# Reviewing minibinder edits against an Actinomycetes oxidoreductase

The site on this putative oxidoreductase from Actinomycetes posed a mixed chemical problem: a helical surface of small hydrophobic side chains, bordered by charged residues, lay beside a strand edge with exposed backbone groups. All structures and outcomes here were computed, and none was measured in an experiment.

Target sequence: MNAVLPGLVETDGVTAHDRQRFDQVAAMTPAGRNGRPDDIADVVAFLASDAARWVTGQAIAATGGLSF

Starting binder: SAQLSLLRAVTRVLARADGRSPAEIRRINSMSDREAVAAMRRIPGVSAEVVREGGHDIFRLALRNPAGKRFRLTIDLDALIPN

Predicted starting complex, target first:
């Protein structure tokens, strides 16, 4: 059993009020952008595949390199 | 919401892996949280739920991968929102 820790996830519904916070996080993220729902879903798909057969018992940070 | 968008995204990925048509995949984009989880459950070998634990909504997924091995994961849905 694995856990996925998604960090900040930006959706299309981000308001102008929240925009500055999301941009600040994007600037701090080593991948150079915020995560989106599909980024997390692709991690789930990988972990469900045979390619991930040796990955178990992990808490996996899917954050683009951003530290909590 | 980030929770809804994530649940839809996971449903699309699982449905795509199950060989569902592009039209079936597009219908996922209009689902509610409950509908998305129910759609995941209809995929053979998939168990999916959202449970409330310690004040957080936790997504729990279990499925059989293509090699026939059982796979389980959790995601804390409340962690999708910035600290």
């Amino acid at each position: 059993m694995n856990a996925v820790l998604p960090g900040l996830v930006e959706t299309d519904g981000v308001t102008a009020h929240d925009r500055q916070r999301f941009d600040q996080v994007a600037a701090m993220t080593p991948a150079g952008r915020n995560g989106r729902p599909d980024d997390i879903a692709d991690v789930v798909a990988f972990l469900a595949s045979d390619a991930a057969r040796w990955v178990t018992g992990q808490a996996i940070a899917a954050t683009g390199g951003l530290s909590f | 919401s980030a929770q809804l968008s994530l649940l839809r995204a996971v449903t699309r990925v699982l449905a795509r892996a199950d060989g569902r048509s592009p039209a079936e995949i597009r219908r996922i984009n209009s689902m509610s949280d409950r509908e998305a989880v129910a759609a995941m459950r209809r995929i053979p070998g998939v168990s999916a739920e959202v449970v409330r634990e310690g004040g957080h909504d936790i997504f729990r997924l279990a499925l059989r991968n293509p090699a026939g091995k059982r796979f389980r994961l959790t995601i804390d849905l409340d962690a999708l929102i910035p600290n």

The binder's first helix laid S5, L6, A9, V10 and V13 along the target helix from P37 to A45, and its R12 formed a salt bridge with target D38. Its third strand paired with the backbone of target N2 and V4, and its tail reached toward target P6, L8 and R21. Each mutant was compared with the reference, meaning the best design up to that point. All edits refer to binder residues.

## L6A, L61I, L73N and N83E

Introduced into the starting design, L6A, L61I, L73N and N83E produced a large loss in predicted binding. Binder L6 and L73 had rested on target I40 and V44, L61 had grazed V44, and N83 had a backbone hydrogen bond to target R21. The mutant could not be placed reliably. Lost hydrophobic packing was a plausible cause, but no edit was isolated.

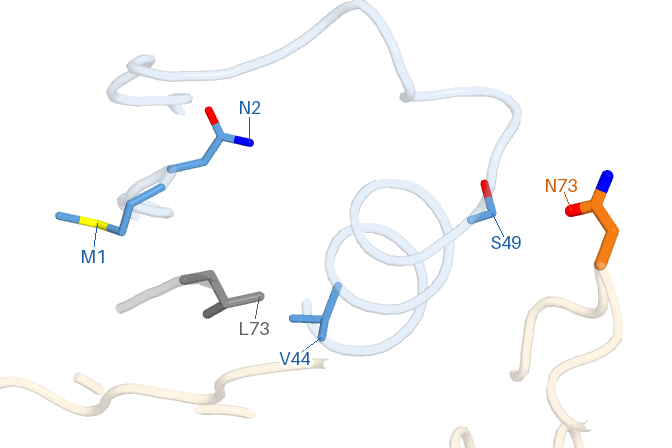
L73N, with the mutant laid onto the earlier pose, shows the old side chain in gray, the new in orange, and target M1, N2, V44 and S49 in blue. Throughout, dashed lines are the polar contacts of just the one model drawn; the text goes by what most predictions agree on, which may be fewer bonds.

## R12Q

R12Q was predicted to be worse than the reference. Glutamine lacks the charge that had paired this helix position with target D38, and the model no longer settled on a dependable pose. As this was the only edit, the salt bridge probably helped anchor the helix.

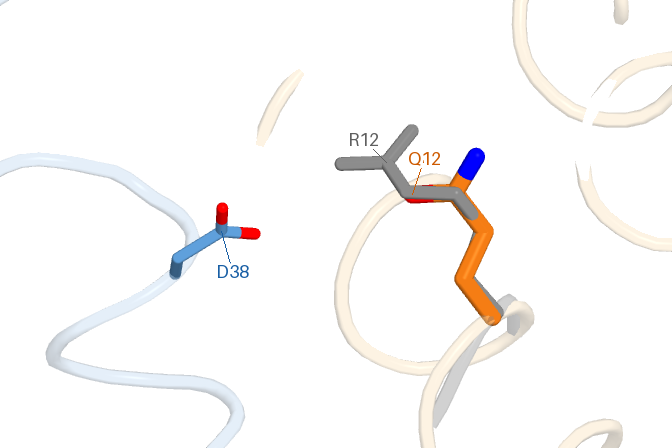
R12Q is shown with target D38.

## S5A and N83Q

S5A and N83Q maintained predicted affinity and were not kept. Helix position 5 moved from target P37 to T11, while the terminal residue exchanged its hydrogen bond to target R21 for packing against F68. Neither original contact appeared indispensable.

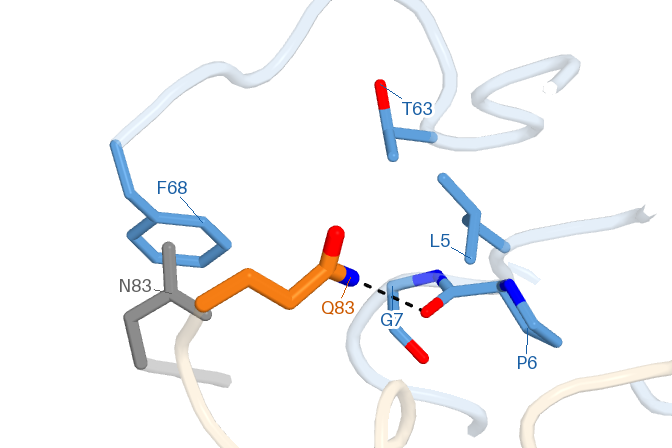
N83Q is shown near target P6, G7 and F68, with the old binder laid onto the new pose.

## F71L, L73F and A79S

With F71L, L73F and A79S, the binder was expected to rank alongside the reference, which stayed in place. On the third strand, L71 kept target A48 but released L47, and F73 covered both in place of V44. Loop residue S79 remained peripheral. The smaller and larger strand side chains may have compensated for each other.

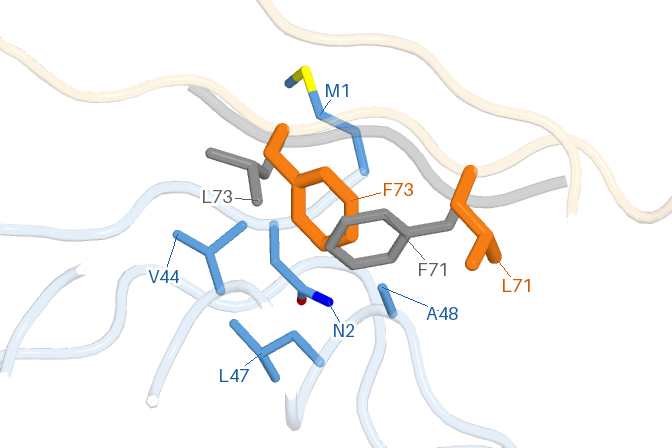
L73F and F71L are shown beside target V44, L47 and A48.

## F71S and P82V

The F71S and P82V mutant performed better in the prediction and became the reference. Serine gave up most of the ring's contact with target L47 and A48, while V82 lay against target L8 as proline had. Binder I75 gained contact with target V44, and binder D76 a backbone hydrogen bond with target V4. Removing the ring may have let the strand settle, although neither edit was tested alone.

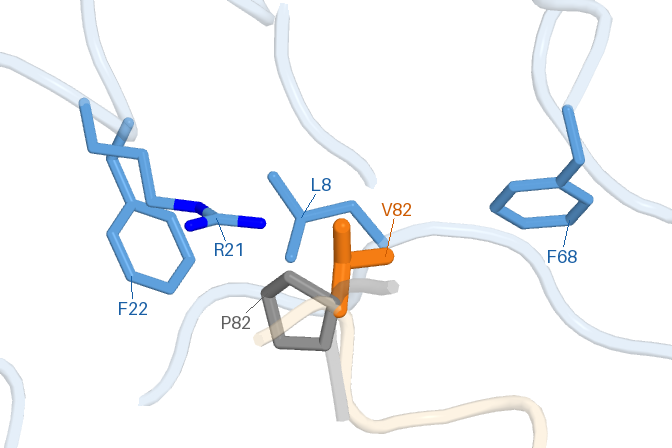
P82V is shown among target L8, R21, F22 and F68.

## K69Y

Introduced into the reference, K69Y produced no net change in predicted binding and was set aside. The third-strand lysine had only brushed target D50 and R53, whereas tyrosine lay against both and against S49. Binder S71 gained a hydrogen bond to the backbone of target L47, but the recent I75 and D76 contacts disappeared, possibly offsetting the gains.

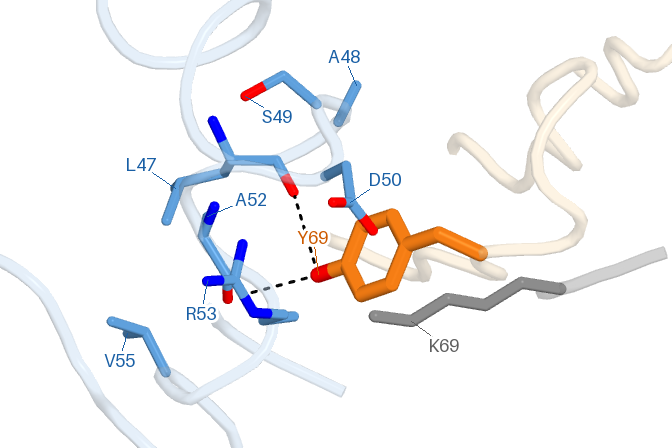
K69Y is shown beside target S49, D50 and R53.

## S1T and V13K

Compared with the reference, S1T with V13K was computed to be worse. Position 1 stayed at the fringe of the interface. K13 formed a salt bridge with target D42 but lost valine's contact with A41. The new charge pair may not have repaid the cost of fitting a long side chain between the helices.

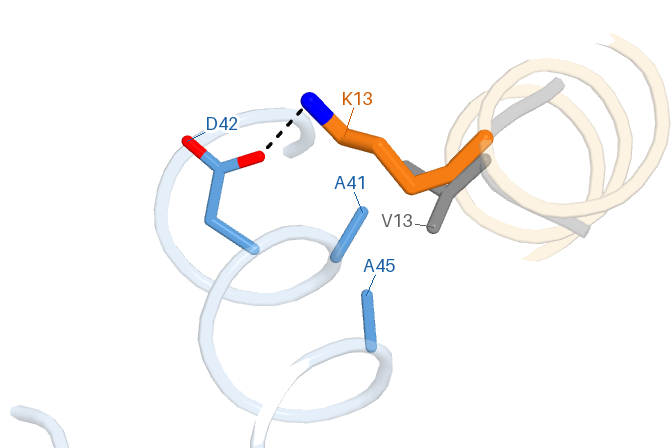
V13K is shown with target A41, D42 and A45.

## A2V and K69Y

A2V and K69Y left modelled affinity about the same, and the reference stood. At the start of the binder helix, V2 turned a glancing approach to target V9 and T11 into packing, and Y69 again met target R53. Extra contact at these edges brought no evident benefit.

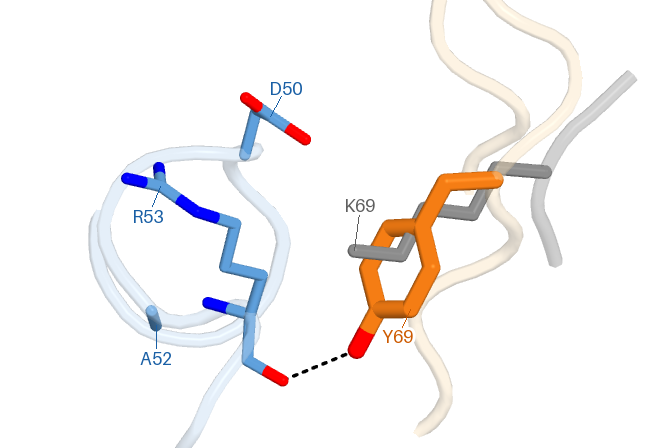
K69Y is shown near target D50, A52 and R53.

## V13A and K69Y

With V13A and K69Y, the binder was predicted to rank above the reference, and both edits were carried forward. A13 kept target A41 and released A45, Y69 rested on target R53, and binder R16 gained a salt bridge with target D42. Because K69Y alone had been neutral, the gain pointed to V13A, at least alongside the tyrosine. A shorter side chain plausibly let the helices fit more closely.

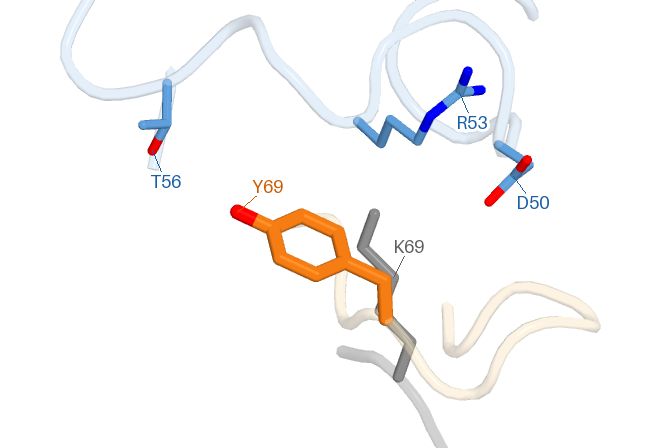
K69Y is shown with target D50, R53 and T56.

## A9D and N83M

The A9D and N83M mutant performed far worse than the reference in the model. D9 hydrogen-bonded to the backbone of target D38, but also put a negative charge beside that aspartate, where alanine had simply packed. The salt bridges from binder R12 and R16 both vanished. Terminal M83 gained packing against target F22, so charge repulsion was the likelier explanation.

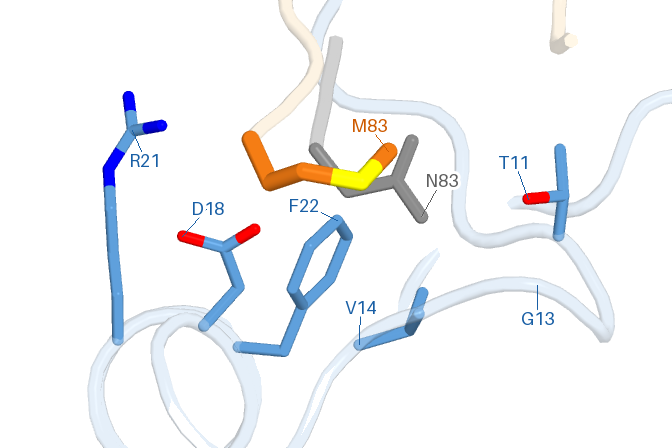
N83M is shown near target V14, D18, R21 and F22.

## A67K, R72Y, L80M and V82K

Together, A67K, R72Y, L80M and V82K produced no net change in predicted binding and were not retained. Y72 preserved arginine's contact with target M1 and its backbone pairing with N2, which needs no particular side chain. In the loops, K67 stayed marginal, M80 added target V9, and K82 made a backbone hydrogen bond to target R21. Loss of the binder's R16 salt bridge may have balanced these additions.

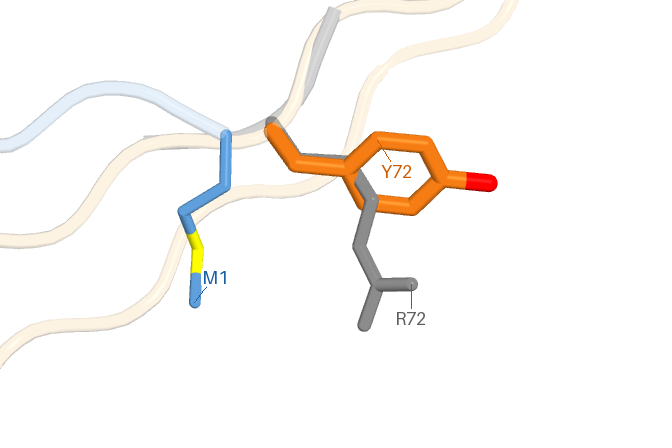
R72Y is shown beside target M1.

## R12K, A13W and L14I

R12K, A13W and L14I came out worse than the reference in the prediction. Lysine did not sustain the salt bridge to target D38, I14 lost target A45, and the bulky W13 sat on A45 instead of A41. Arginine's reach and a compact position 13 may both have mattered, but their effects could not be separated.

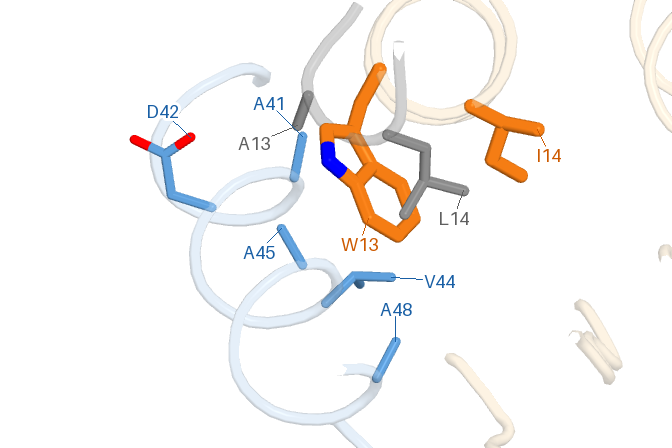
A13W and L14I are shown along target A41, D42, V44, A45 and A48.

## L63N

L63N improved predicted affinity and entered the reference. On the second strand, leucine had rested against target A48, whereas asparagine hydrogen-bonded to that residue's backbone. Carbonyls near the end of a helix often lack partners within it, which could explain why an amide suited this spot better than a hydrocarbon.

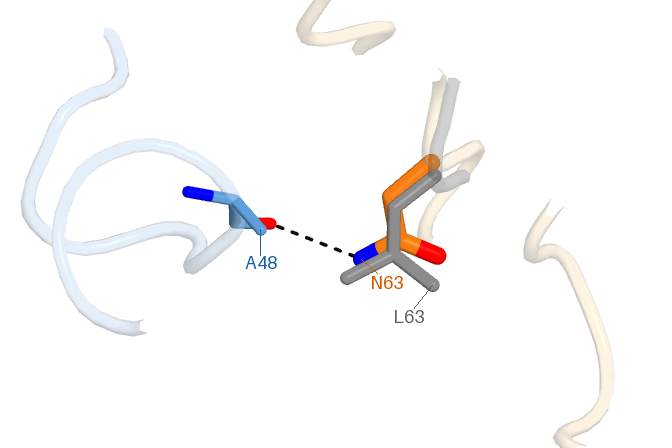
L63N is shown with target A48.

## V10I, T11S and L80M

With V10I, T11S and L80M, the binder was expected to rank above the reference, and all three were kept. Helix position 10 still met target A41 and V44, loop position 80 still met target P6, and position 11 had no persistent partner. Isoleucine may have filled the interface more fully, but the unchanged contacts did not explain the gain.

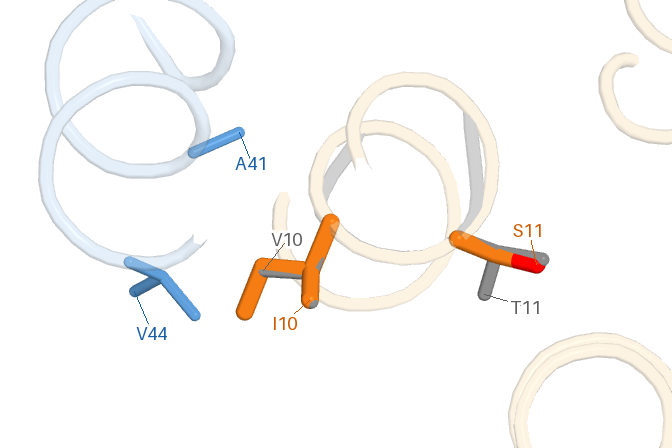
V10I and T11S are shown with target A41 and V44.

## L6F, A13V, L14M and N63Y

The L6F, A13V, L14M and N63Y mutant was predicted to perform far worse than the reference. F6 spread beyond target I40 to V9 and P37, V13 stayed on A41, and M14 lost A45. Y63 replaced the hydrogen bond to target A48 with packing, and binder I81 lost its backbone bond to target G7. Added bulk may have disturbed the fit, and the edits at 13 and 63 also removed previously favored residues.

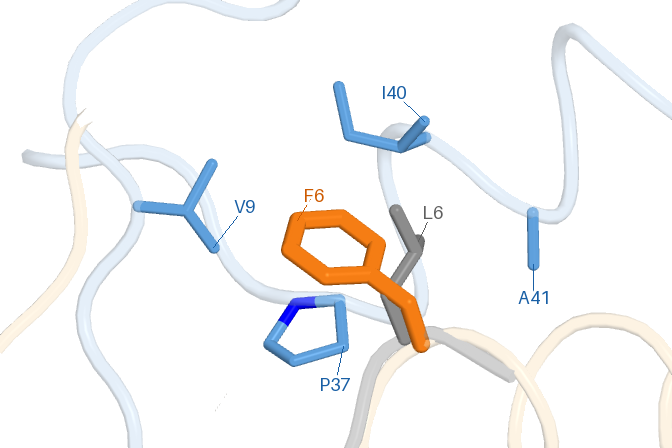
L6F is shown among target V9, P37, I40 and A41.

## I10A, R12Q, L73F and I81A

Introduced into the reference, I10A, R12Q, L73F and I81A produced a large loss in modelled binding, leaving no trustworthy pose. Binder I10 and L73 had shared target V44, R12 had paired with D38, and I81 had covered G7, L8 and F68. R12Q alone had unsettled the starting design, and trimming two isoleucines may have compounded that effect.

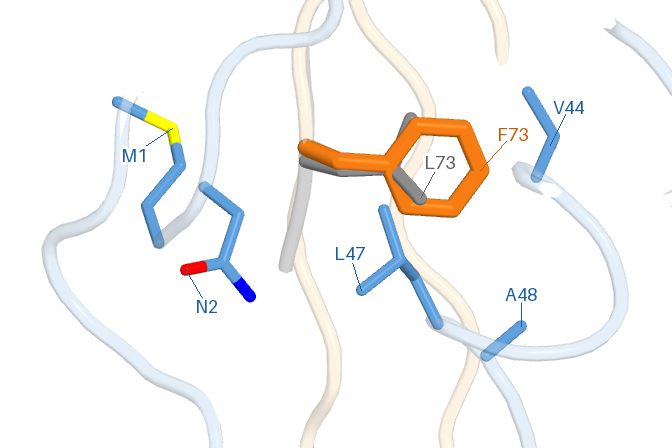
L73F is shown near target N2, V44, L47 and A48.

## T74S, I81P, V82P and N83A

T74S, I81P, V82P and N83A were together computed to be better than the reference and were adopted. S74 preserved the backbone pairing with target N2 and V4. P81 gave up backbone hydrogen bonds to target G7 and V9 but still covered G7, L8 and F68. P82 made little contact, and A83 kept target F22 while releasing V14. The contacts did not account for the gain, though consecutive prolines may have stiffened the tail in a suitable shape.

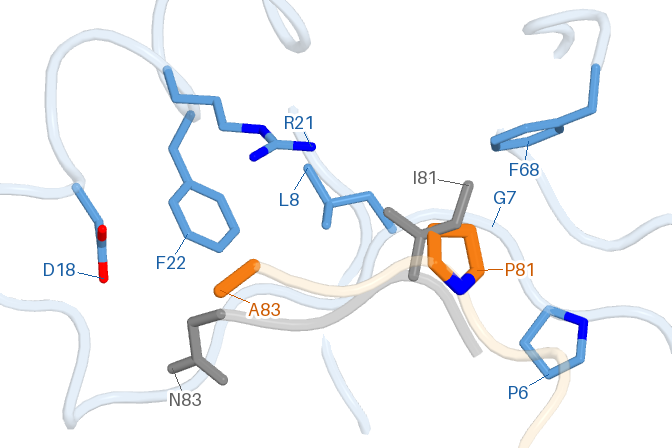
I81P and N83A are shown near target G7, L8, F22 and F68.

## The resulting design and what the target favored

That mutant was the best design overall, with a confidently modelled interface and far better predicted binding than the start. It carried V10I, T11S, V13A, L63N, K69Y, F71S, T74S, L80M, I81P and N83A, with position 82 restored to proline.

Final binder: SAQLSLLRAISRALARADGRSPAEIRRINSMSDREAVAAMRRIPGVSAEVVREGGHDIFRLANRNPAGYRSRLSIDLDAMPPA

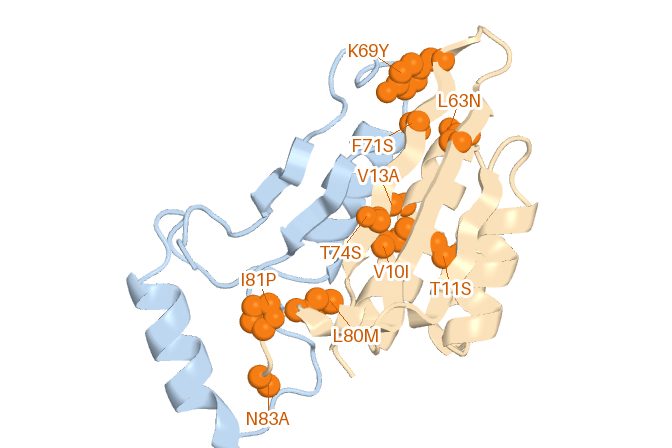
The final complex shows the target in pale blue and the binder in pale orange, with side chains that differ from the start as orange spheres.

The predictions favored a binder helix with aliphatic residues at 6, 10 and 14 against target I40, A41, V44 and A45, alanines at 9 and 13, and arginine at 12 to reach target D38. At the end of the target helix, they favored hydrogen bonds to the A48 backbone, with clearer evidence for binder N63 than for S71. Binder positions 72 and 74 paired with the target strand through their backbones and tolerated substitution, while L73 and I75 supplied hydrophobic packing. The preferred tail placed M80 on target P6 and P81 against target L8 and F68.

The predictions argued most directly against removing the charge of binder R12. Combined edits also cautioned against an acid at 9, a long or bulky residue at 13, and small or polar replacements at 6, 10 and 73.